# Designing a minibinder against HypA

An exposed β-strand poses a two-part chemical problem: its backbone needs hydrogen-bond partners, while its side chains mix greasy surfaces with charges that are costly to bury. Our target, the hydrogenase maturation factor HypA from Gammaproteobacteria, offers such a strand beside a helix. Nothing here was assayed; all structures and effects on binding are predicted by a model.

Target sequence: MHELSLCQQLLAIVQEQALLQGYRRIKTIYLAVGTLALLEKSAMNLSFDVCAKGTIAEGAELKYVDVPATATCQACQLVVTIHQRYQACPYCHQYLLHVQQGNELIIKAMEAY

Starting binder, 63 residues: MIKISESKDYLTIEDDGKTYRYKKVSRSKNSNNPLLIRDGDYEKDDKPSREKIMLALLSYILQ

A model of the two together, with the target as the first chain:
């Protein structure tokens, strides 16, 4: 399952970084989620609860920061907001958009003690 | 009103005179976006609105 694999990778990163900084328990994790990313948040929450049992991240809250997707049109060089990976430029109507951001999942912040 | 300031080691969020600091920590890989860590040991009444923190983090991501 896509979300389960992501949770395992997430936990490896947050546990390593929290322990390196001297923390023993993770309280909150802030995730930047691009609007083009294929992430089901409710499935991610369930997968995280399962994966975090017995770890320093057990019981931590996942908070999602939605990142707008943008692309540069190669024809008119404008940066435009997009809602689909394969859509026409809203100004010139050509299919020449190169996605700049909005397809990523990144751990941005956490609160730990 | 939310103000965001950034130094070499910290991202600072200021909201109505209250200050919330996140320490920048390195991830060892190809990210130009450092992980932010804040001490979670704070009083319930001293925490900022979760919505305001998320807006500040979004602003930081988009810079």
């Amino acid at each position: 399952m896509h979300e389960l694999s992501l949770c395992q990778q997430l936990l490896a990163i947050v546990q390593e970084q929290a322990l390196l900084q001297g923390y023993r328990r993770i309280k909150t994790i802030y995730l930047a989620v691009g609007t083009l990313a294929l992430l089901e948040k409710s499935a991610m929450n369930l997968s995280f609860d399962v994966c975090a049992k017995g770890t320093i991240a057990e019981g931590a809250e996942l908070k999602y920061v939605d990142v707008p997707a943008t692309a540069t049109c190669q024809a008119c060089q404008l940066v435009v907001t997009i809602h689909q990976r394969y859509q026409a430029c809203p100004y010139c109507h050509q299919y020449l958009l190169h996605v700049q951001q909005g397809n990523e999942l990144i751990i941005k912040a956490m609160e730990a003690y | 009103m939310i103000k965001i300031s950034e130094s070499k080691d910290y991202l600072t969020i200021e909201d109505d005179g209250k200050t919330y600091r996140y320490k920048k920590v390195s991830r060892s890989k190809n990210s130009n976006n450092p992980l932010l860590i804040r001490d979670g040991d704070y009083e319930k009444d001293d925490k900022p609105s979760r919505e305001k923190i998320m807006l500040a983090l979004l602003s930081y991501i988009l810079q």

Initially, the binder's fourth strand pairs with target K108, M110 and A112, and its helix lies across target Y30 and V65. Every edit is made in the binder, and each design is built on and compared with the running best.

## R27L/P34I/L36Y/G40P

Should the binder carry R27L/P34I/L36Y/G40P, its predicted affinity rises, and this becomes the running best. Binder loop residue 27 trades contact with target I107 for packing against I13 and Q17. P40 gives up glycine's backbone hydrogen bonds but rests against target K27, E111, A112 and Y113. On the strand, Y36 preserves the pairing and I34 still only grazes the target. Added nonpolar contact may help, but no single edit can be credited.

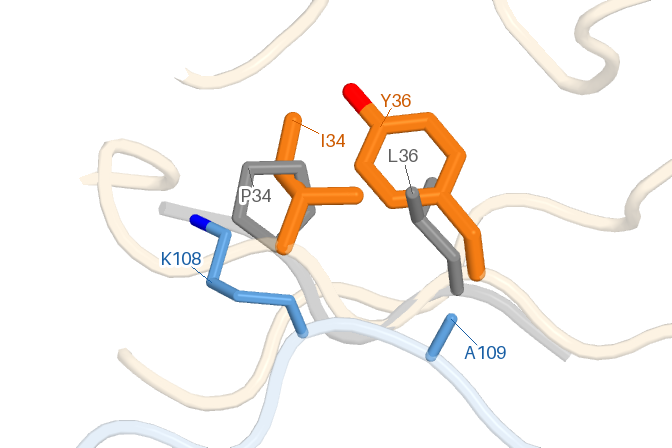
L36Y and P34I near target K108 and A109, with old side chains gray, new ones orange and target residues blue. Throughout, dashed lines are the polar contacts of just the one model drawn; only those that persist from model to model count as bonds in the text.

## L27A/D39P

The predicted consequence of L27A/D39P is a loss of binding. Alanine hardly reaches target I13 and Q17, and proline loses the loop's contact with target Y113. Either change could be responsible.

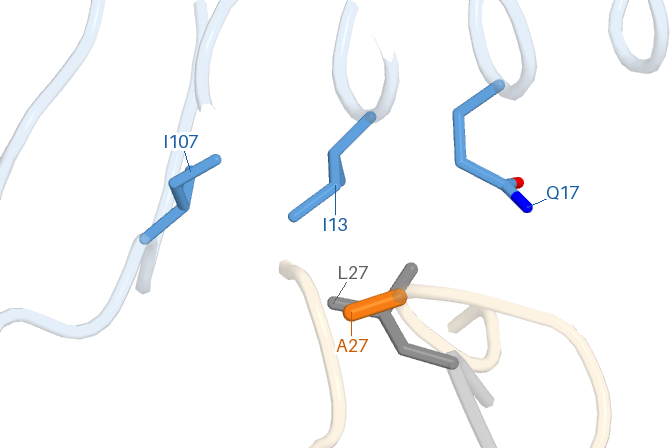
L27A with target I13, Q17 and I107.

## I34V/L35S/I37L/K47E

With I34V/L35S/I37L/K47E, modelled binding comes out far weaker than for the running best, with no reliable placement on the target. Binder L35 and I37 had both packed against target M110, so disturbing them together plausibly undermines the strand.

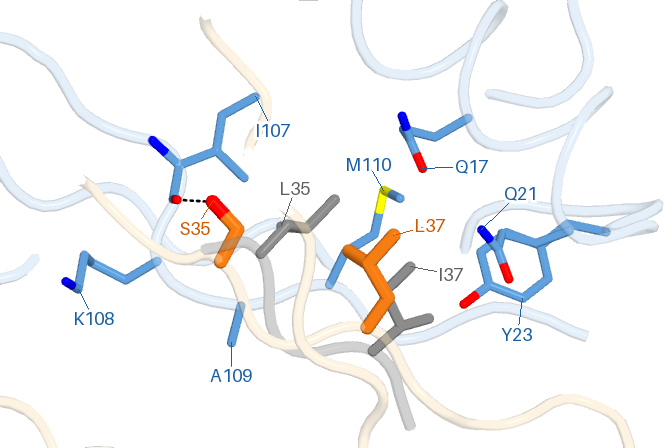
L35S and I37L with target Q17, Y23 and I107 to M110.

## L27S/I37V

Predicted binding with L27S/I37V holds, so the running best stays. Valine, β-branched like isoleucine, keeps the contacts with target Y23 and M110. Serine exchanges leucine's packing for a hydrogen bond to target E16, which may compensate.

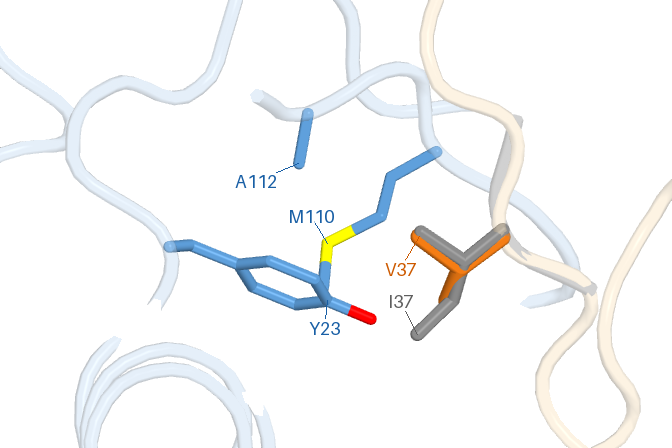
I37V with target Y23, M110 and A112.

## L27F/L57R/L58F/L62A

Should the binder carry L27F/L57R/L58F/L62A, its predicted affinity falls sharply, and no convincing complex forms. Binder L58 had covered target Y30 and V65, and L62 target A32 and K108. Adding charge and reshaping this greasy helix face may spoil its fit, though the loop changes too.

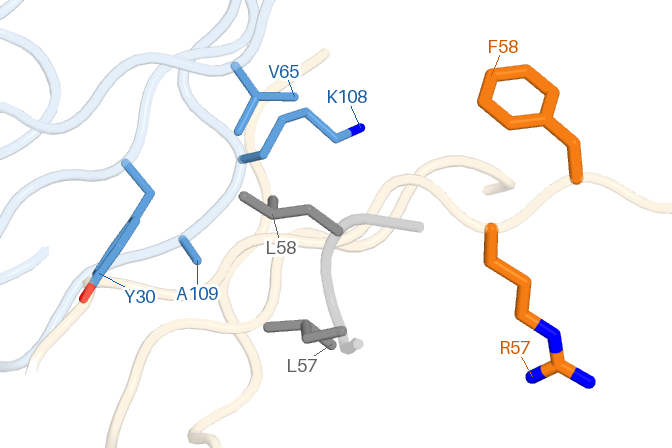
L58F and L57R laid onto the earlier pose, near target Y30, V65, K108 and A109.

## E51M

For E51M, the model predicts essentially no difference in binding, and the edit is not kept. The binder helix loses its salt bridge to target K63, which methionine only brushes. That ion pair appears dispensable.

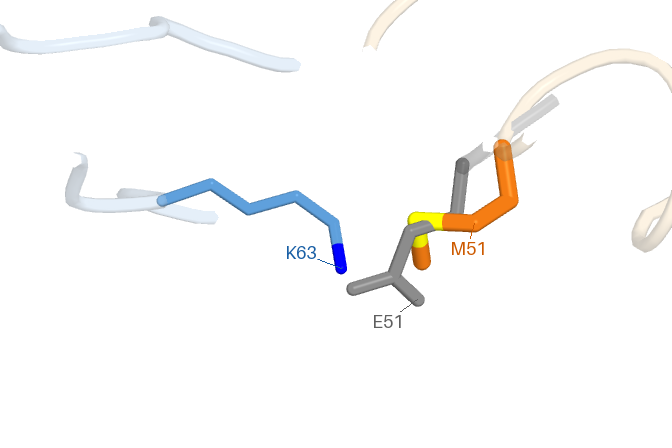
E51M beside target K63.

## V25A/L35K

With V25A/L35K, predicted binding comes out far weaker, and the pose is uncertain. Alanine shortens a side chain that met target Q21. Lysine brings charge where leucine lay against target I107, A109 and M110, probably a costly burial.

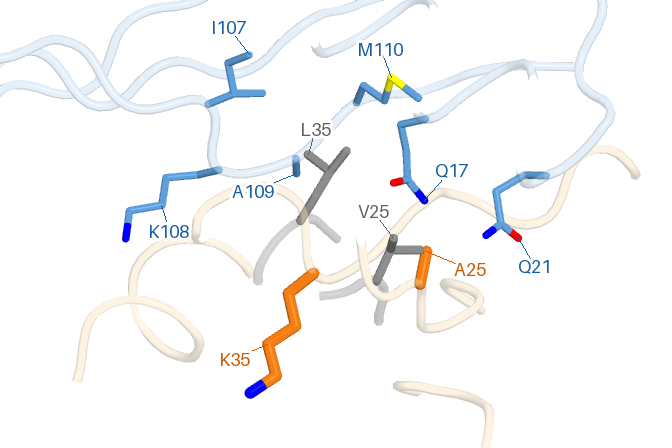
L35K and V25A with target Q17, Q21 and I107 to M110.

## L35A/P40L

Computed binding with L35A/P40L holds, leaving the running best unchanged. Alanine sheds most of L35's contacts. L40 keeps proline's partners and, having a backbone NH, restores a hydrogen bond with target A112. The effects may cancel; evidently position 35 need not always be large.

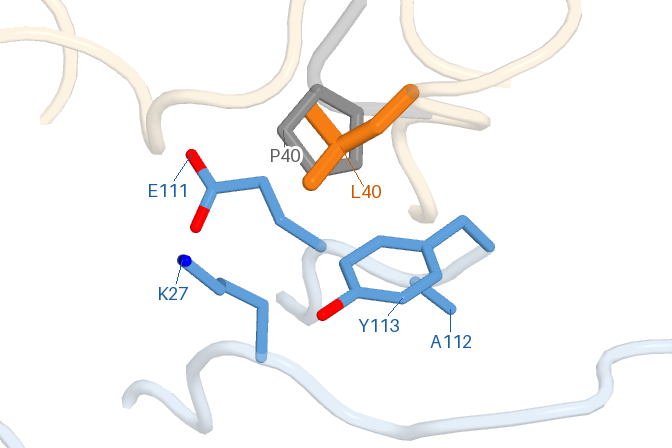
P40L with target K27, E111, A112 and Y113.

## V25T/L27Y/P40R/E51L

Should the binder carry V25T/L27Y/P40R/E51L, its expected affinity falls steeply, with no dependable pose. All four original residues touched the target. Arginine where proline met target K27 might bring repulsion, but the cause is unresolved.

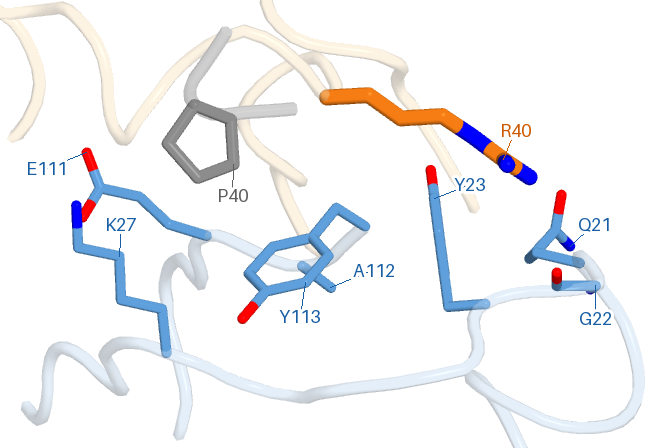
P40R laid onto the earlier pose, near target Y23, K27, E111 and Y113.

## I37L/L58F

The modelled effect of I37L/L58F is a loss of binding. Both residues keep their partners and add one, target Q21 and K108 respectively, but binder L62 loses target A32 and K108. The phenylalanine may displace its neighbor: extra contact in one place can cost fit in another.

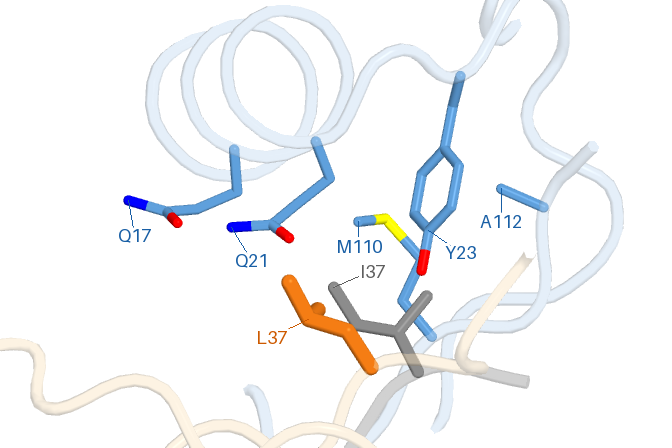
I37L with target Q21, Y23 and M110.

## Y36K/L58F

With Y36K/L58F, predicted binding comes out far weaker, with no trustworthy pose. Binder Y36 had paired with the target strand and covered A109. Lysine could make the same backbone bonds, so its side chain is suspect, alongside the recurring L58F.

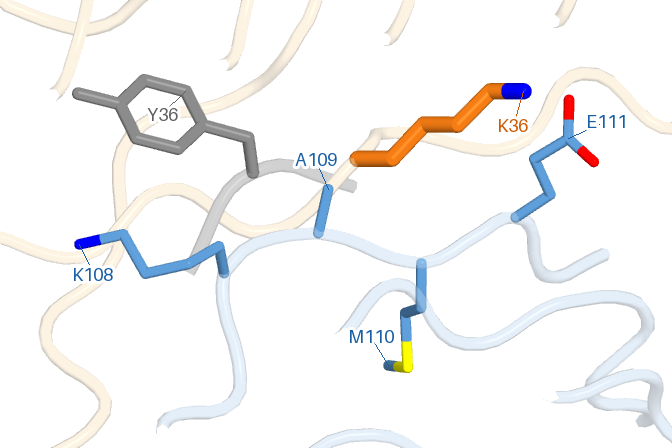
Y36K laid onto the earlier pose, beside target K108 to E111.

## L35M

Predicted binding with L35M worsens. Methionine retains target Q17, I107, A109 and M110 but loses K108. This lone edit suggests that a flexible chain fits less well than branched leucine, despite similar greasiness.

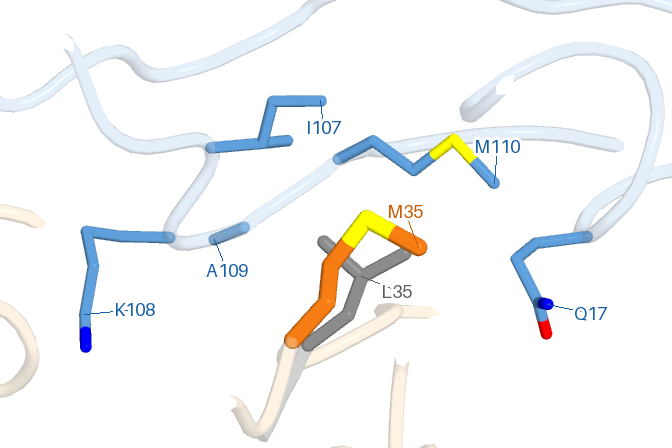
L35M with target Q17 and I107 to M110.

## L35W/Y36M

Should the binder carry L35W/Y36M, its predicted affinity falls greatly, and the model cannot place it confidently. Tryptophan may be too bulky for leucine's space between target Q17 and M110, while methionine removes the ring over target A109.

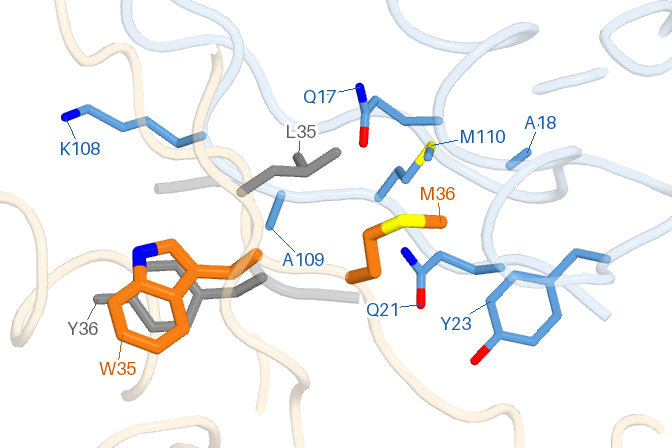
L35W and Y36M with target Q17, Q21 and K108 to M110.

## I37V/R38Y/D39I/A56I

The predicted result of I37V/R38Y/D39I/A56I is a large loss of binding, without a credible pose. I37V was tolerated alongside L27S, which points toward the other edits. R38Y removes a salt bridge to target E111, D39I alters the contact with target Y113, and A56I might disturb the binder's own packing.

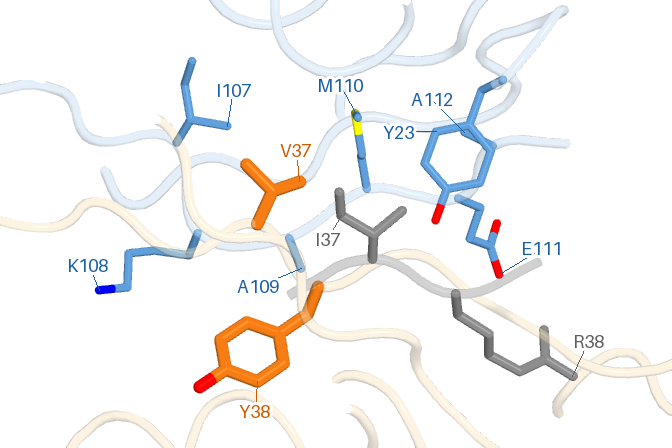
R38Y and I37V laid onto the earlier pose, near target Y23, M110, E111 and A112.

## R21K/Y22F

With R21K/Y22F, predicted binding comes out stronger, giving a new running best. Neither position, both in the binder's third strand, contacts the target steadily before or after. Elsewhere, binder L62 gains target V65 and loses A32, so the benefit is presumably indirect.

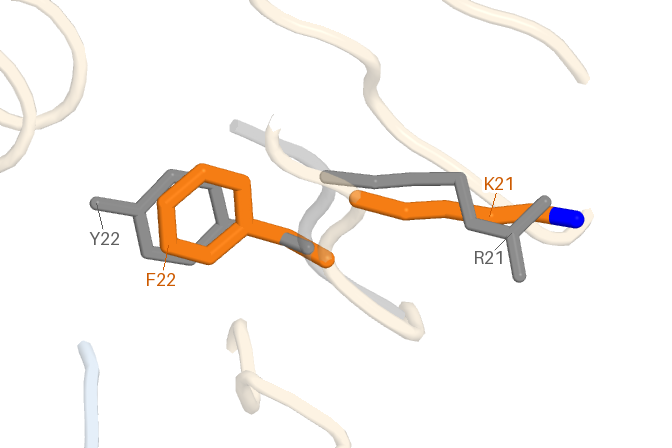
R21K and Y22F, with no target residue close enough to draw.

## K18M/S28G

Modelled binding with K18M/S28G improves, and both edits carry forward. Neither the strand position nor the loop position has a steady target partner, and binder V25 and L35 lose contact with target Q17. The contacts do not explain the gain.

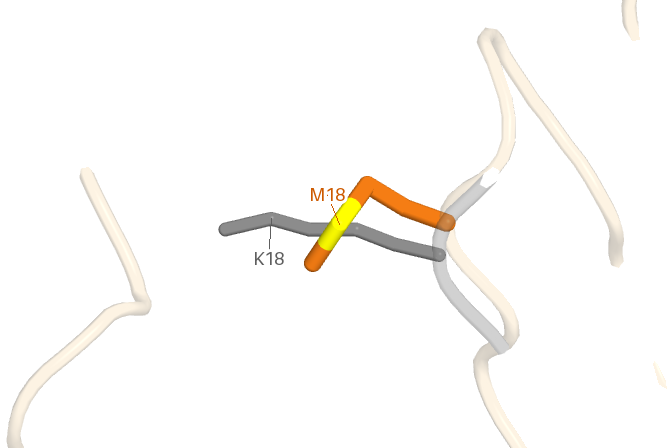
K18M, with no target residue close enough to draw.

## L27R/Y36F

Should the binder carry L27R/Y36F, its predicted affinity falls sharply. Arginine keeps target I13 but loses Q17, while phenylalanine preserves the strand pairing and touches target A109. Charge beside a nonpolar patch may be responsible, or the missing tyrosine hydroxyl; this pair cannot tell us which.

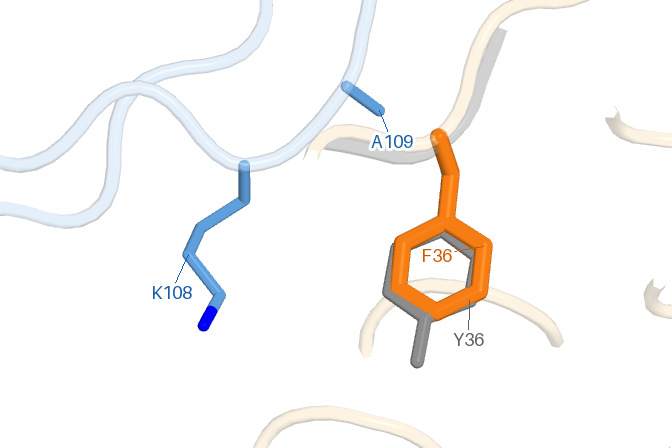
Y36F beside target K108 and A109.

## I61E/L62F

For I61E/L62F, the computed consequence is a large loss of binding, even though E61 forms a salt bridge with target K108. F62 keeps target A32, V67 and K108 but loses V65. The ion pair may not repay the desolvation of glutamate, or the ring may fit poorly.

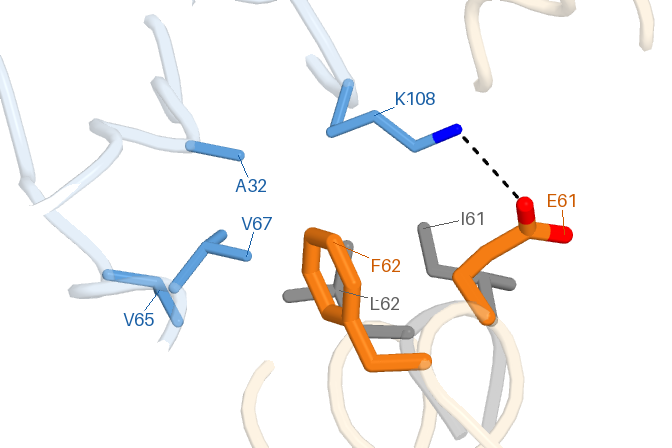
L62F and I61E with target A32, V65, V67 and K108.

## D45E

With D45E, predicted binding comes out stronger, and the edit is kept. Binder loop residue D45 sat near the like charge of target E111, whereas E45 has no steady target contact. The longer side chain probably lets the carboxylate turn away, easing repulsion.

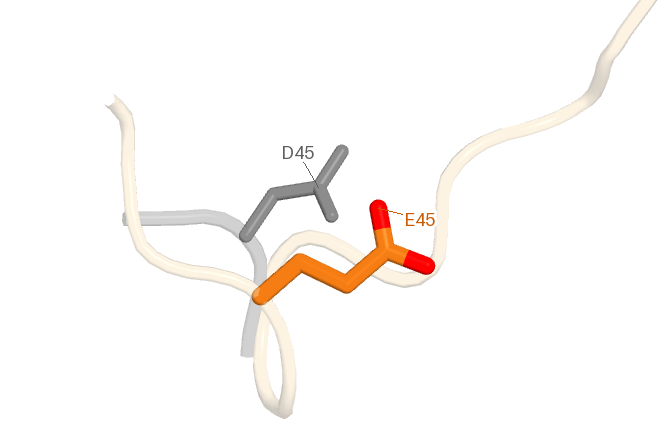
D45E, with no target residue close enough to draw.

## The resulting binder

This last design is the overall best, combining R27L/P34I/L36Y/G40P, R21K/Y22F, K18M/S28G and D45E. Its interface is modelled confidently, and its predicted binding is far better than the starting binder's.

Final sequence: MIKISESKDYLTIEDDGMTYKFKKVSLGKNSNNILYIRDPDYEKEDKPSREKIMLALLSYILQ

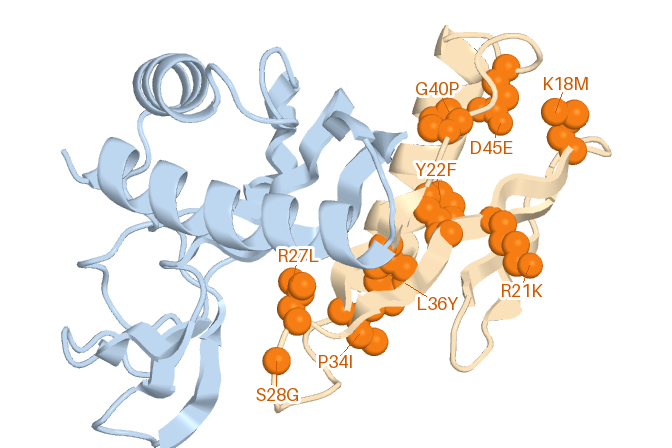
The final complex, with the target pale blue, the binder pale orange and side chains that differ from the start as orange spheres.

## What HypA wants from a binder

The predictions favor a strand that pairs through binder positions 36 and 38 with the backbone of target K108, M110 and A112. They favor tyrosine at 36 over target A109, leucine at 35 against target M110, and a β-branched residue at 37 against target Y23 and M110. In the flanking loops, leucine suits 27, facing target I13 and Q17, and proline suits 40, although serine and leucine respectively are tolerated in combination with other edits.

On the binder helix, the predictions favor keeping the flexible or branched nonpolar side chains of M54, L58, I61 and L62 over target Y30, A32, V65, V67 and K108. Salt bridges to target K63 and K108 show no clear benefit.

The main things to avoid are methionine at 35 and an acid held close to target E111. Designs with new charges at 27, 35, 36, 40, 57 or 61, or aromatic rings at 27, 35, 58 or 62, also fare poorly in the model, though those edits always come with others and are warnings rather than rules.